User: The target is the association domain of a calcium/calmodulin-dependent protein kinase II-type protein.

Target sequence: MESTKQTVLDLTNQLLQSIQNADWATYSKLCDPSLSCFEPEAQGHLVEGMEFHKFYFDLPRGGGKAPVNTTMASPHVRLIGDGNVAIVSYVRLVQRVTESGGPKTAAFEETRVWEKGSNGEWRHVHFHRSKASLE

Starting minibinder: NDDDDDEEYEIYIYLILKEYLKPENLGLYFDVDSDEKKKKVEKLKEYYEEYEKEGFKSKEEYEEIKKLIGELLGNFIPI

Predicted structure:
Amino acid sequence: MESTKQTVLDLTNQLLQSIQNADWATYSKLCDPSLSCFEPEAQGHLVEGMEFHKFYFDLPRGGGKAPVNTTMASPHVRLIGDGNVAIVSYVRLVQRVTESGGPKTAAFEETRVWEKGSNGEWRHVHFHRSKASLE
Amino acid sequence: NDDDDDEEYEIYIYLILKEYLKPENLGLYFDVDSDEKKKKVEKLKEYYEEYEKEGFKSKEEYEEIKKLIGELLGNFIPI
């Protein structure tokens, strides 16, 4: 149970690092092709499949490698279904430097669902992301 | 290159613009701290209003919108 929770936390961290690094290969490998989500950028619409997410990874980027740091704050893992389903909850903090040079932090409340397939491999199957206030 | 993929992007771009262009969200997603960035935001507002009235127009507009969003987001991927 505790080693399984740590495995899922490590996978969630790999997922978040793949986002931070614009690493589509890792992100798509961790996700089930039928991934579904609710998030602010598609408010009122359940997103299904990987196309919505690929849009972001394909965006033309400006400039070089500006510092970006992602932190999974206060993580919690709940195992259900005899340990084959994991619900991971945390606050995602994304720290970056603005064009004017000051630090900036964005915060999101996130719930992610992982499912262990018959082959023993965990896949990211669903998430919900909402904006969080830092005030 | 796939035209069917472009049709899915039309819906997503509209929803993305609707969220990002809310006045309270500009500072969250876009660091609008220069005249150059302000002009990009104004261009996105024009595209958003255009889509709201007329819908999809062209693949060239999609690519321009993607470019502007990417430039305004920088290294930030919020998904």

What is the site like?

Advisor: It spans a helix bearing target F52, F55 and Y56, strands bearing R92, R96 and F108, and nearby loops. All structures and outcomes here are computed, not measured.

User: Call the best design so far the baseline. Does mutating binder D to S at position 31 and K to N at 37 hurt or help?

Advisor: Neither, by prediction. Salt bridges to target R96, K104 and E99 disappear, while binder Y29 gains a backbone hydrogen bond to target R96. The bridges seem dispensable or compensated.

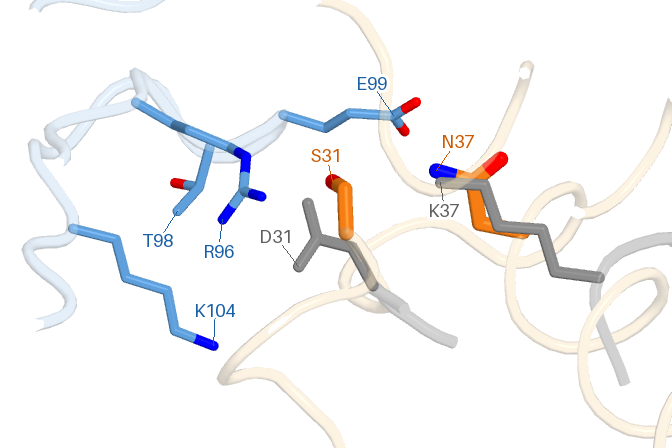
D to S at 31 and K to N at 37 (old gray, new orange), near target R96, E99 and K104 (blue). Throughout, dashed lines are the polar contacts of just the one model drawn; the text follows the consensus of the predictions, so the two can differ.

User: True or false: N to E at position 25 with L to V at 73 changes binding very little.

Advisor: False; predicted binding deteriorates sharply. Position 25 loses its hydrogen bond to target K131, and the shorter valine hardly reaches target Y56, where leucine rested. Either loss could be responsible.

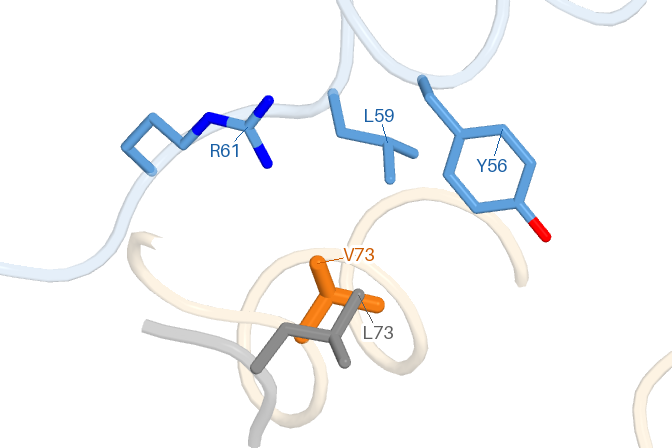
L to V at 73, near target Y56, L59 and R61.

User: Consider E to I at position 71 and G to Q at 74. Do they raise, lower or preserve binding?

Advisor: They preserve it in the model. Both positions only graze the target, around P60 and R61, before and after.

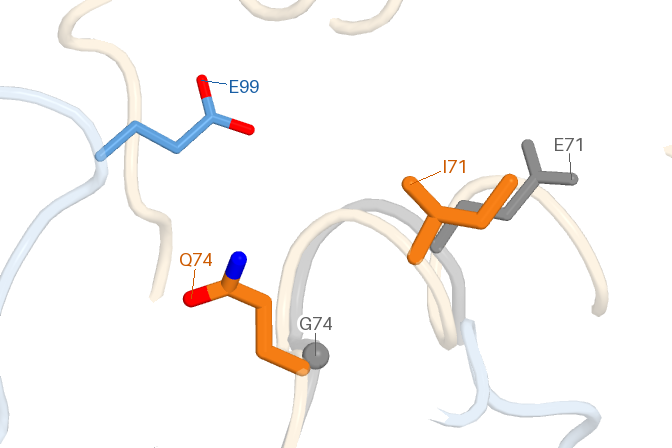
E to I at 71 and G to Q at 74, with target E99.

User: Up, down or flat: binding after Y to F at position 12 and Y to M at 20?

Advisor: Up, by prediction, so this variant becomes the baseline. Phenylalanine lies against target E51 and F52 without needing a hydroxyl. Methionine gives up hydrogen bonds to target E41 and Y56, but binder Y29 now bonds to E41, perhaps compensating. The contacts don't clearly explain the gain.

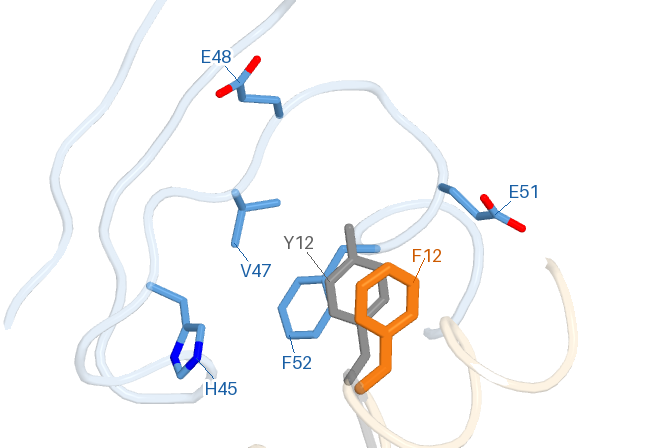
Y to F at 12, near target E51 and F52.

User: Your verdict on N to D at position 75 and P to S at 78: tighter, looser or the same?

Advisor: Looser, as modelled. Position 75 loses its hydrogen bond to target A66's backbone. Serine bonds to target E41 but lacks proline's contact with target Y56, and may slacken the binder's tail.

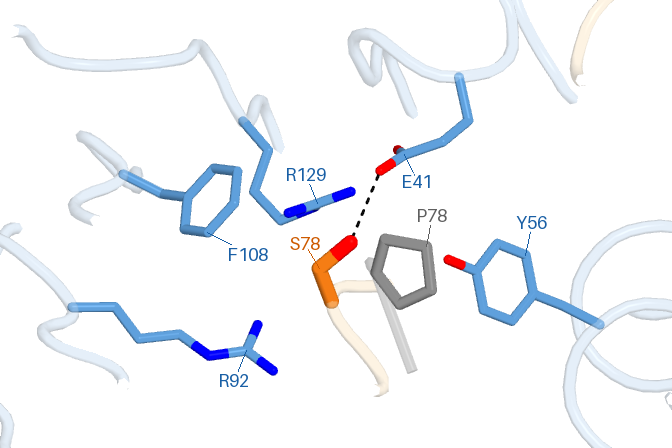
P to S at 78, near target E41, Y56 and F108.

User: I'm thinking about E to Y at position 19 and K to Y at 66. Worth it?

Advisor: Not for binding; little change is expected. Binder Y66 hydrogen-bonds to the target backbone at F55, D58 and L59, while position 19 loses its salt bridge to target K131. These may cancel.

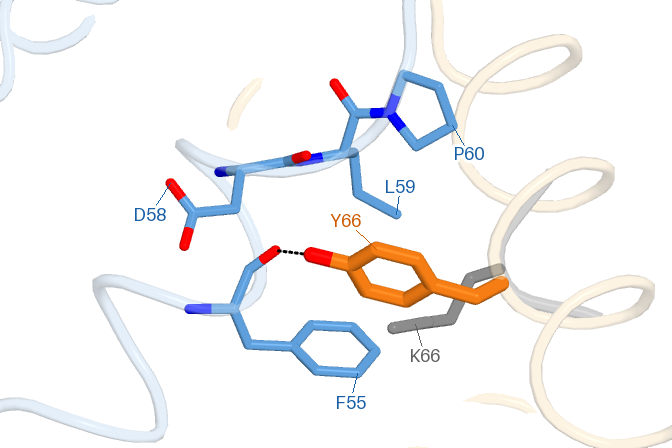
K to Y at 66, near target F55, D58 and L59.

User: Does I to N at position 69 with I to M at 77 hurt or help?

Advisor: It hurts predicted binding. Position 69 stays marginal but turns polar beside target L59. Methionine adds a backbone hydrogen bond to target R92 yet loses target A22, so branched isoleucine may fit better.

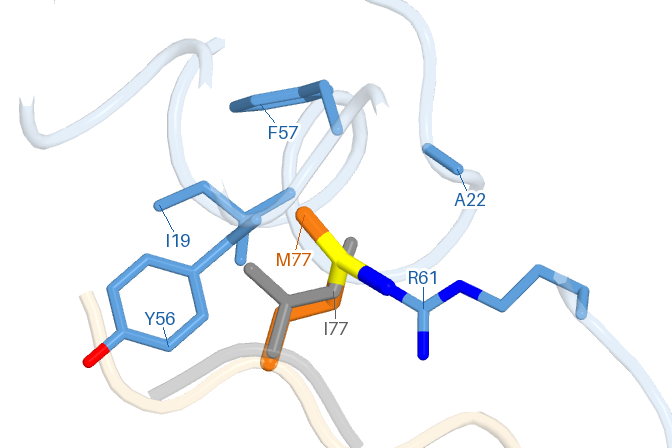
I to M at 77, near target I19, A22 and Y56.

User: True or false: D to T at position 31 with P to W at 78 makes little difference.

Advisor: False; modelled binding deteriorates. Threonine loses polar links to target E99 and K104. Tryptophan leans on target F108 instead of E41 and Y56, suggesting it cannot occupy proline's niche.

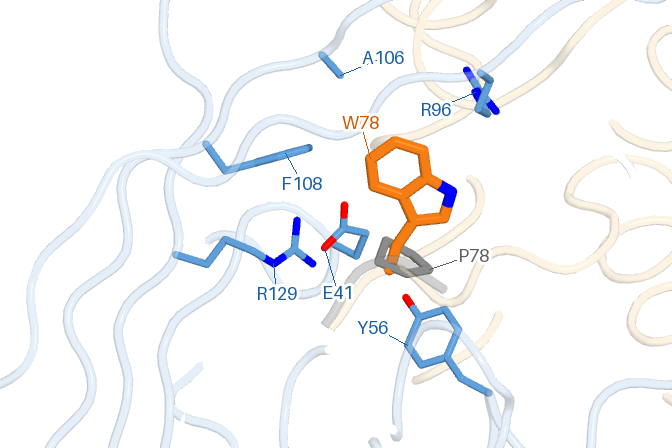
P to W at 78, near target E41, Y56 and F108.

User: Consider I to V at position 13 and I to W at 79. Is binding raised, lowered or preserved?

Advisor: Lowered, by prediction. Valine still meets target F55. Binder I79 fills a pocket of target I19, Y27, H53, Y56 and F57; of these, tryptophan keeps only Y56, probably because it is too bulky.

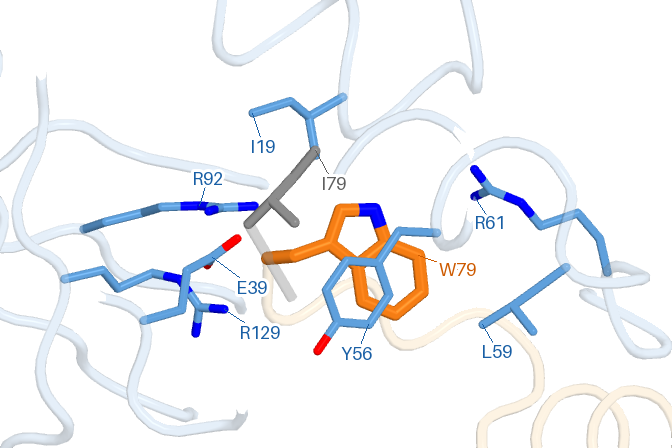
I to W at 79, near target I19, Y56 and L59.

User: Up, down or flat after F to Y at position 76 and I to V at 79?

Advisor: Predicted binding is flat. Valine keeps the pocket contacts, while the ring at 76 stays on target V94 and trades target F108 for V68 and R96.

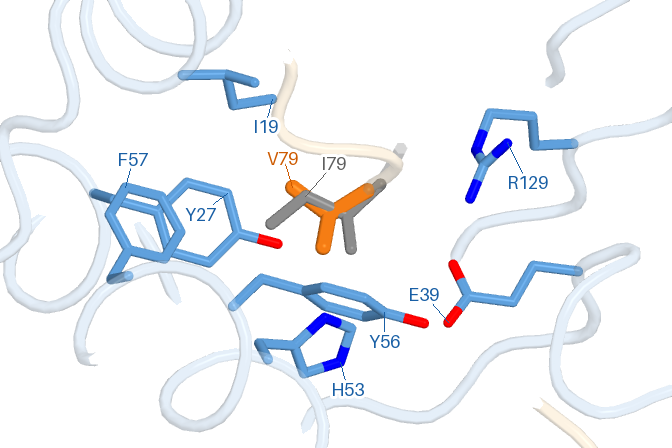
I to V at 79, near target Y27, H53 and F57.

User: Tighter, looser or the same with K to Y at position 67 and I to F at 79?

Advisor: Looser, as computed. Position 67 only brushes target P60 either way. Phenylalanine loses target Y27 and H53, again suggesting that rings fit this pocket poorly.

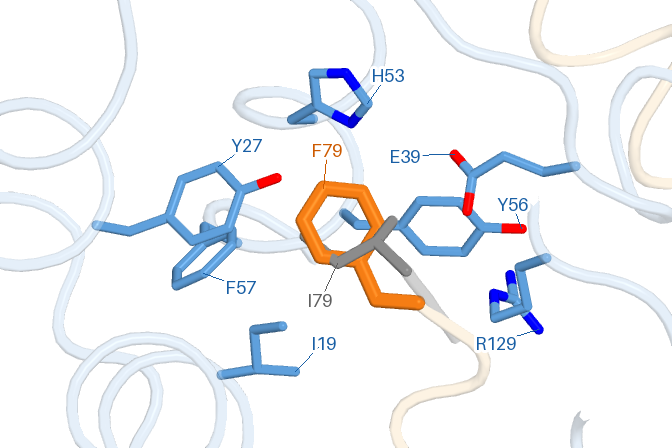
I to F at 79, near target Y27, H53 and F57.

User: Is Y to K at position 9 with D to N at 33 worth it?

Advisor: Not for binding; no real change is expected. Lysine loses tyrosine's contact with target F55, while asparagine removes a negative charge beside target E99, possibly an even trade.

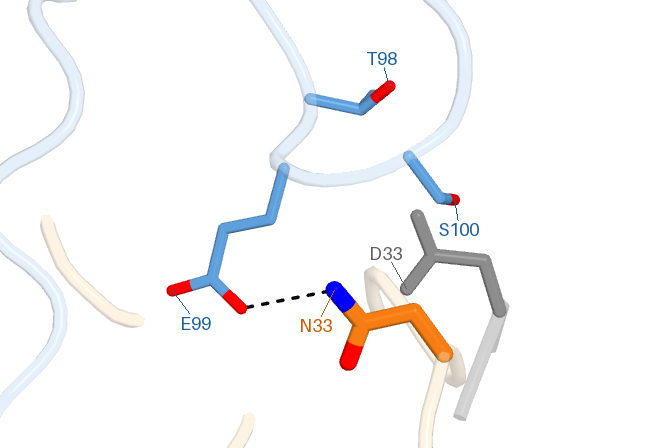
D to N at 33, near target T98, E99 and S100.

User: Say whether K to H at position 66 with I to L at 79 hurts or helps.

Advisor: Neither, in the model. Histidine adds contact with target D58 and P60 without evident benefit. Leucine, aliphatic like isoleucine, retains the pocket contacts.

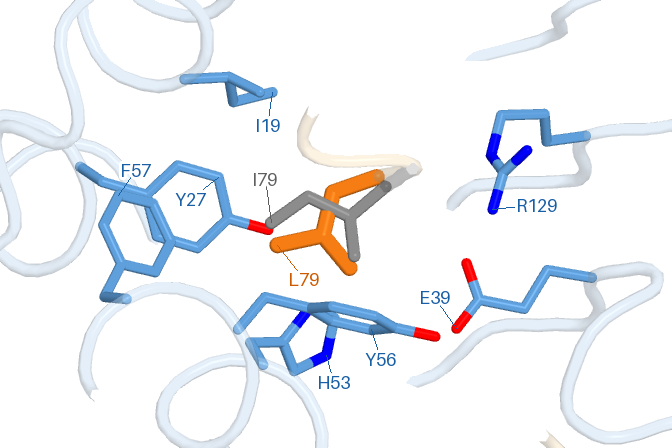
I to L at 79, near target Y27, H53 and F57.

User: True or false: D to L at position 5 with E to R at 8 changes binding very little.

Advisor: True, by prediction. Position 5 makes no lasting contact. Arginine turns repulsion from target E51 into a salt bridge, perhaps too exposed to water to matter.

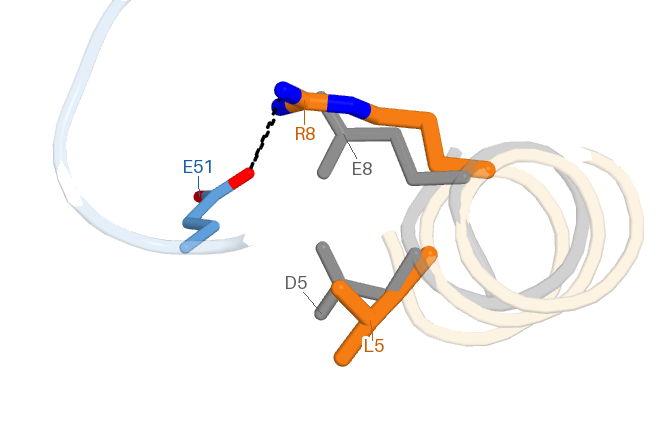
D to L at 5 and E to R at 8, with target E51.

User: Does I to V at position 13 with N to L at 75 raise, lower or preserve binding?

Advisor: It preserves predicted binding. Valine keeps target F55, and leucine exchanges target A66 and V68 for K65. Tolerance of valine here points to tryptophan as the likelier problem in their earlier pairing.

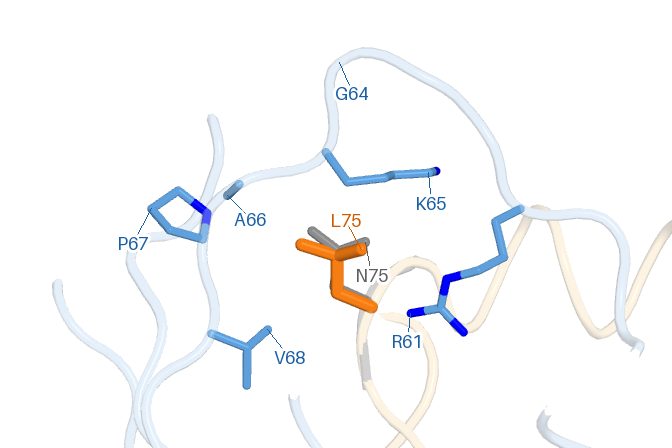
N to L at 75, near target K65, A66 and V68.

User: Up, down or flat after F to N at position 12 and P to D at 78?

Advisor: Predicted binding is far down. Asparagine touches target F52 but no longer E51. Aspartate gains a salt bridge to target R92 but leaves target E41 and Y56. Losing both nonpolar rings plausibly outweighs that bridge.

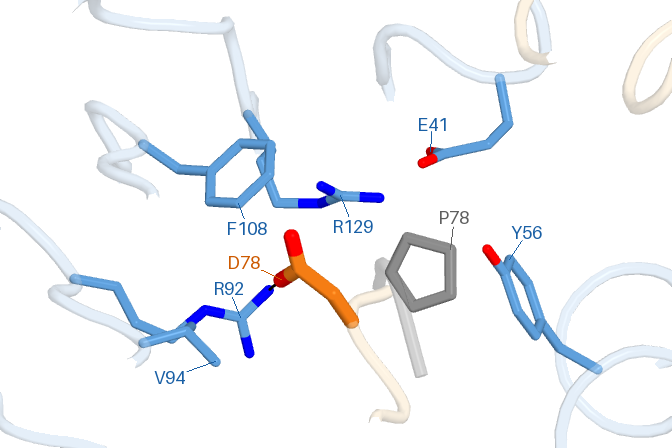
P to D at 78, near target E41, Y56 and R92.

User: Your verdict on K to R at position 66 and F to Y at 76: tighter, looser or the same?

Advisor: Tighter, as modelled, making this the baseline. Arginine keeps target F55 and L59, reaches P60 and hydrogen-bonds to D58's backbone. Tyrosine shifts from target F108 to V68 and R96, keeping V94. It was neutral alongside valine at 79, but neither mutation appears alone, so credit is uncertain.

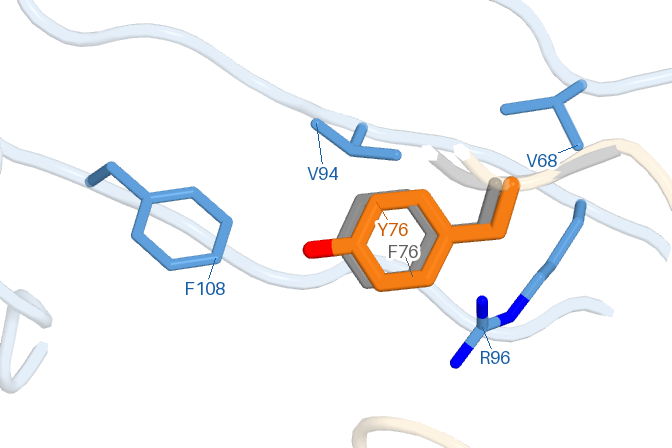
F to Y at 76, near target V68, V94, R96 and F108.

User: Which design is best overall, and what does this target want?

Advisor: The best carries F12, M20, R66 and Y76, and is predicted to bind far better than the start, with a confidently modelled interface.

Its sequence: NDDDDDEEYEIFIYLILKEMLKPENLGLYFDVDSDEKKKKVEKLKEYYEEYEKEGFKSKEEYEEIRKLIGELLGNYIPI

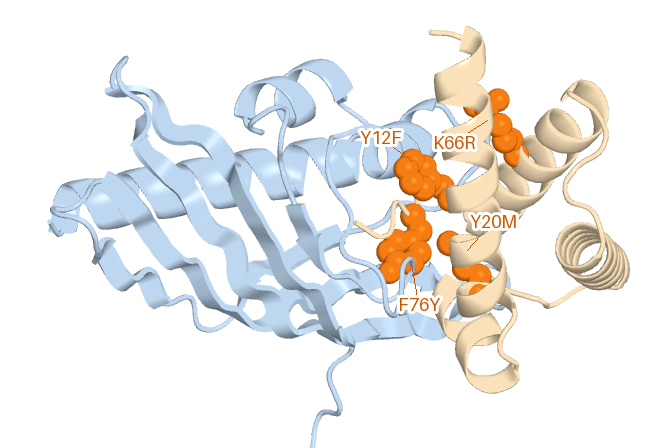
The final complex, target pale blue and binder pale orange, with mutated side chains as orange spheres.

The predictions favor a nonpolar binder face, F12, I13, I16 and L73, against target F52, F55 and Y56. In the binder's tail they favor an aromatic ring at 76, isoleucine at 77, proline at 78, and isoleucine, valine or leucine at 79. The predicted gains come in pairs: F12 with M20, and R66 with Y76.

Though paired mutations blur the blame, the predictions argue against aromatic rings at 79, replacing P78, and shortening L73 while losing N25's hydrogen bond. Adjusting charges near target E51 or E99 offers little.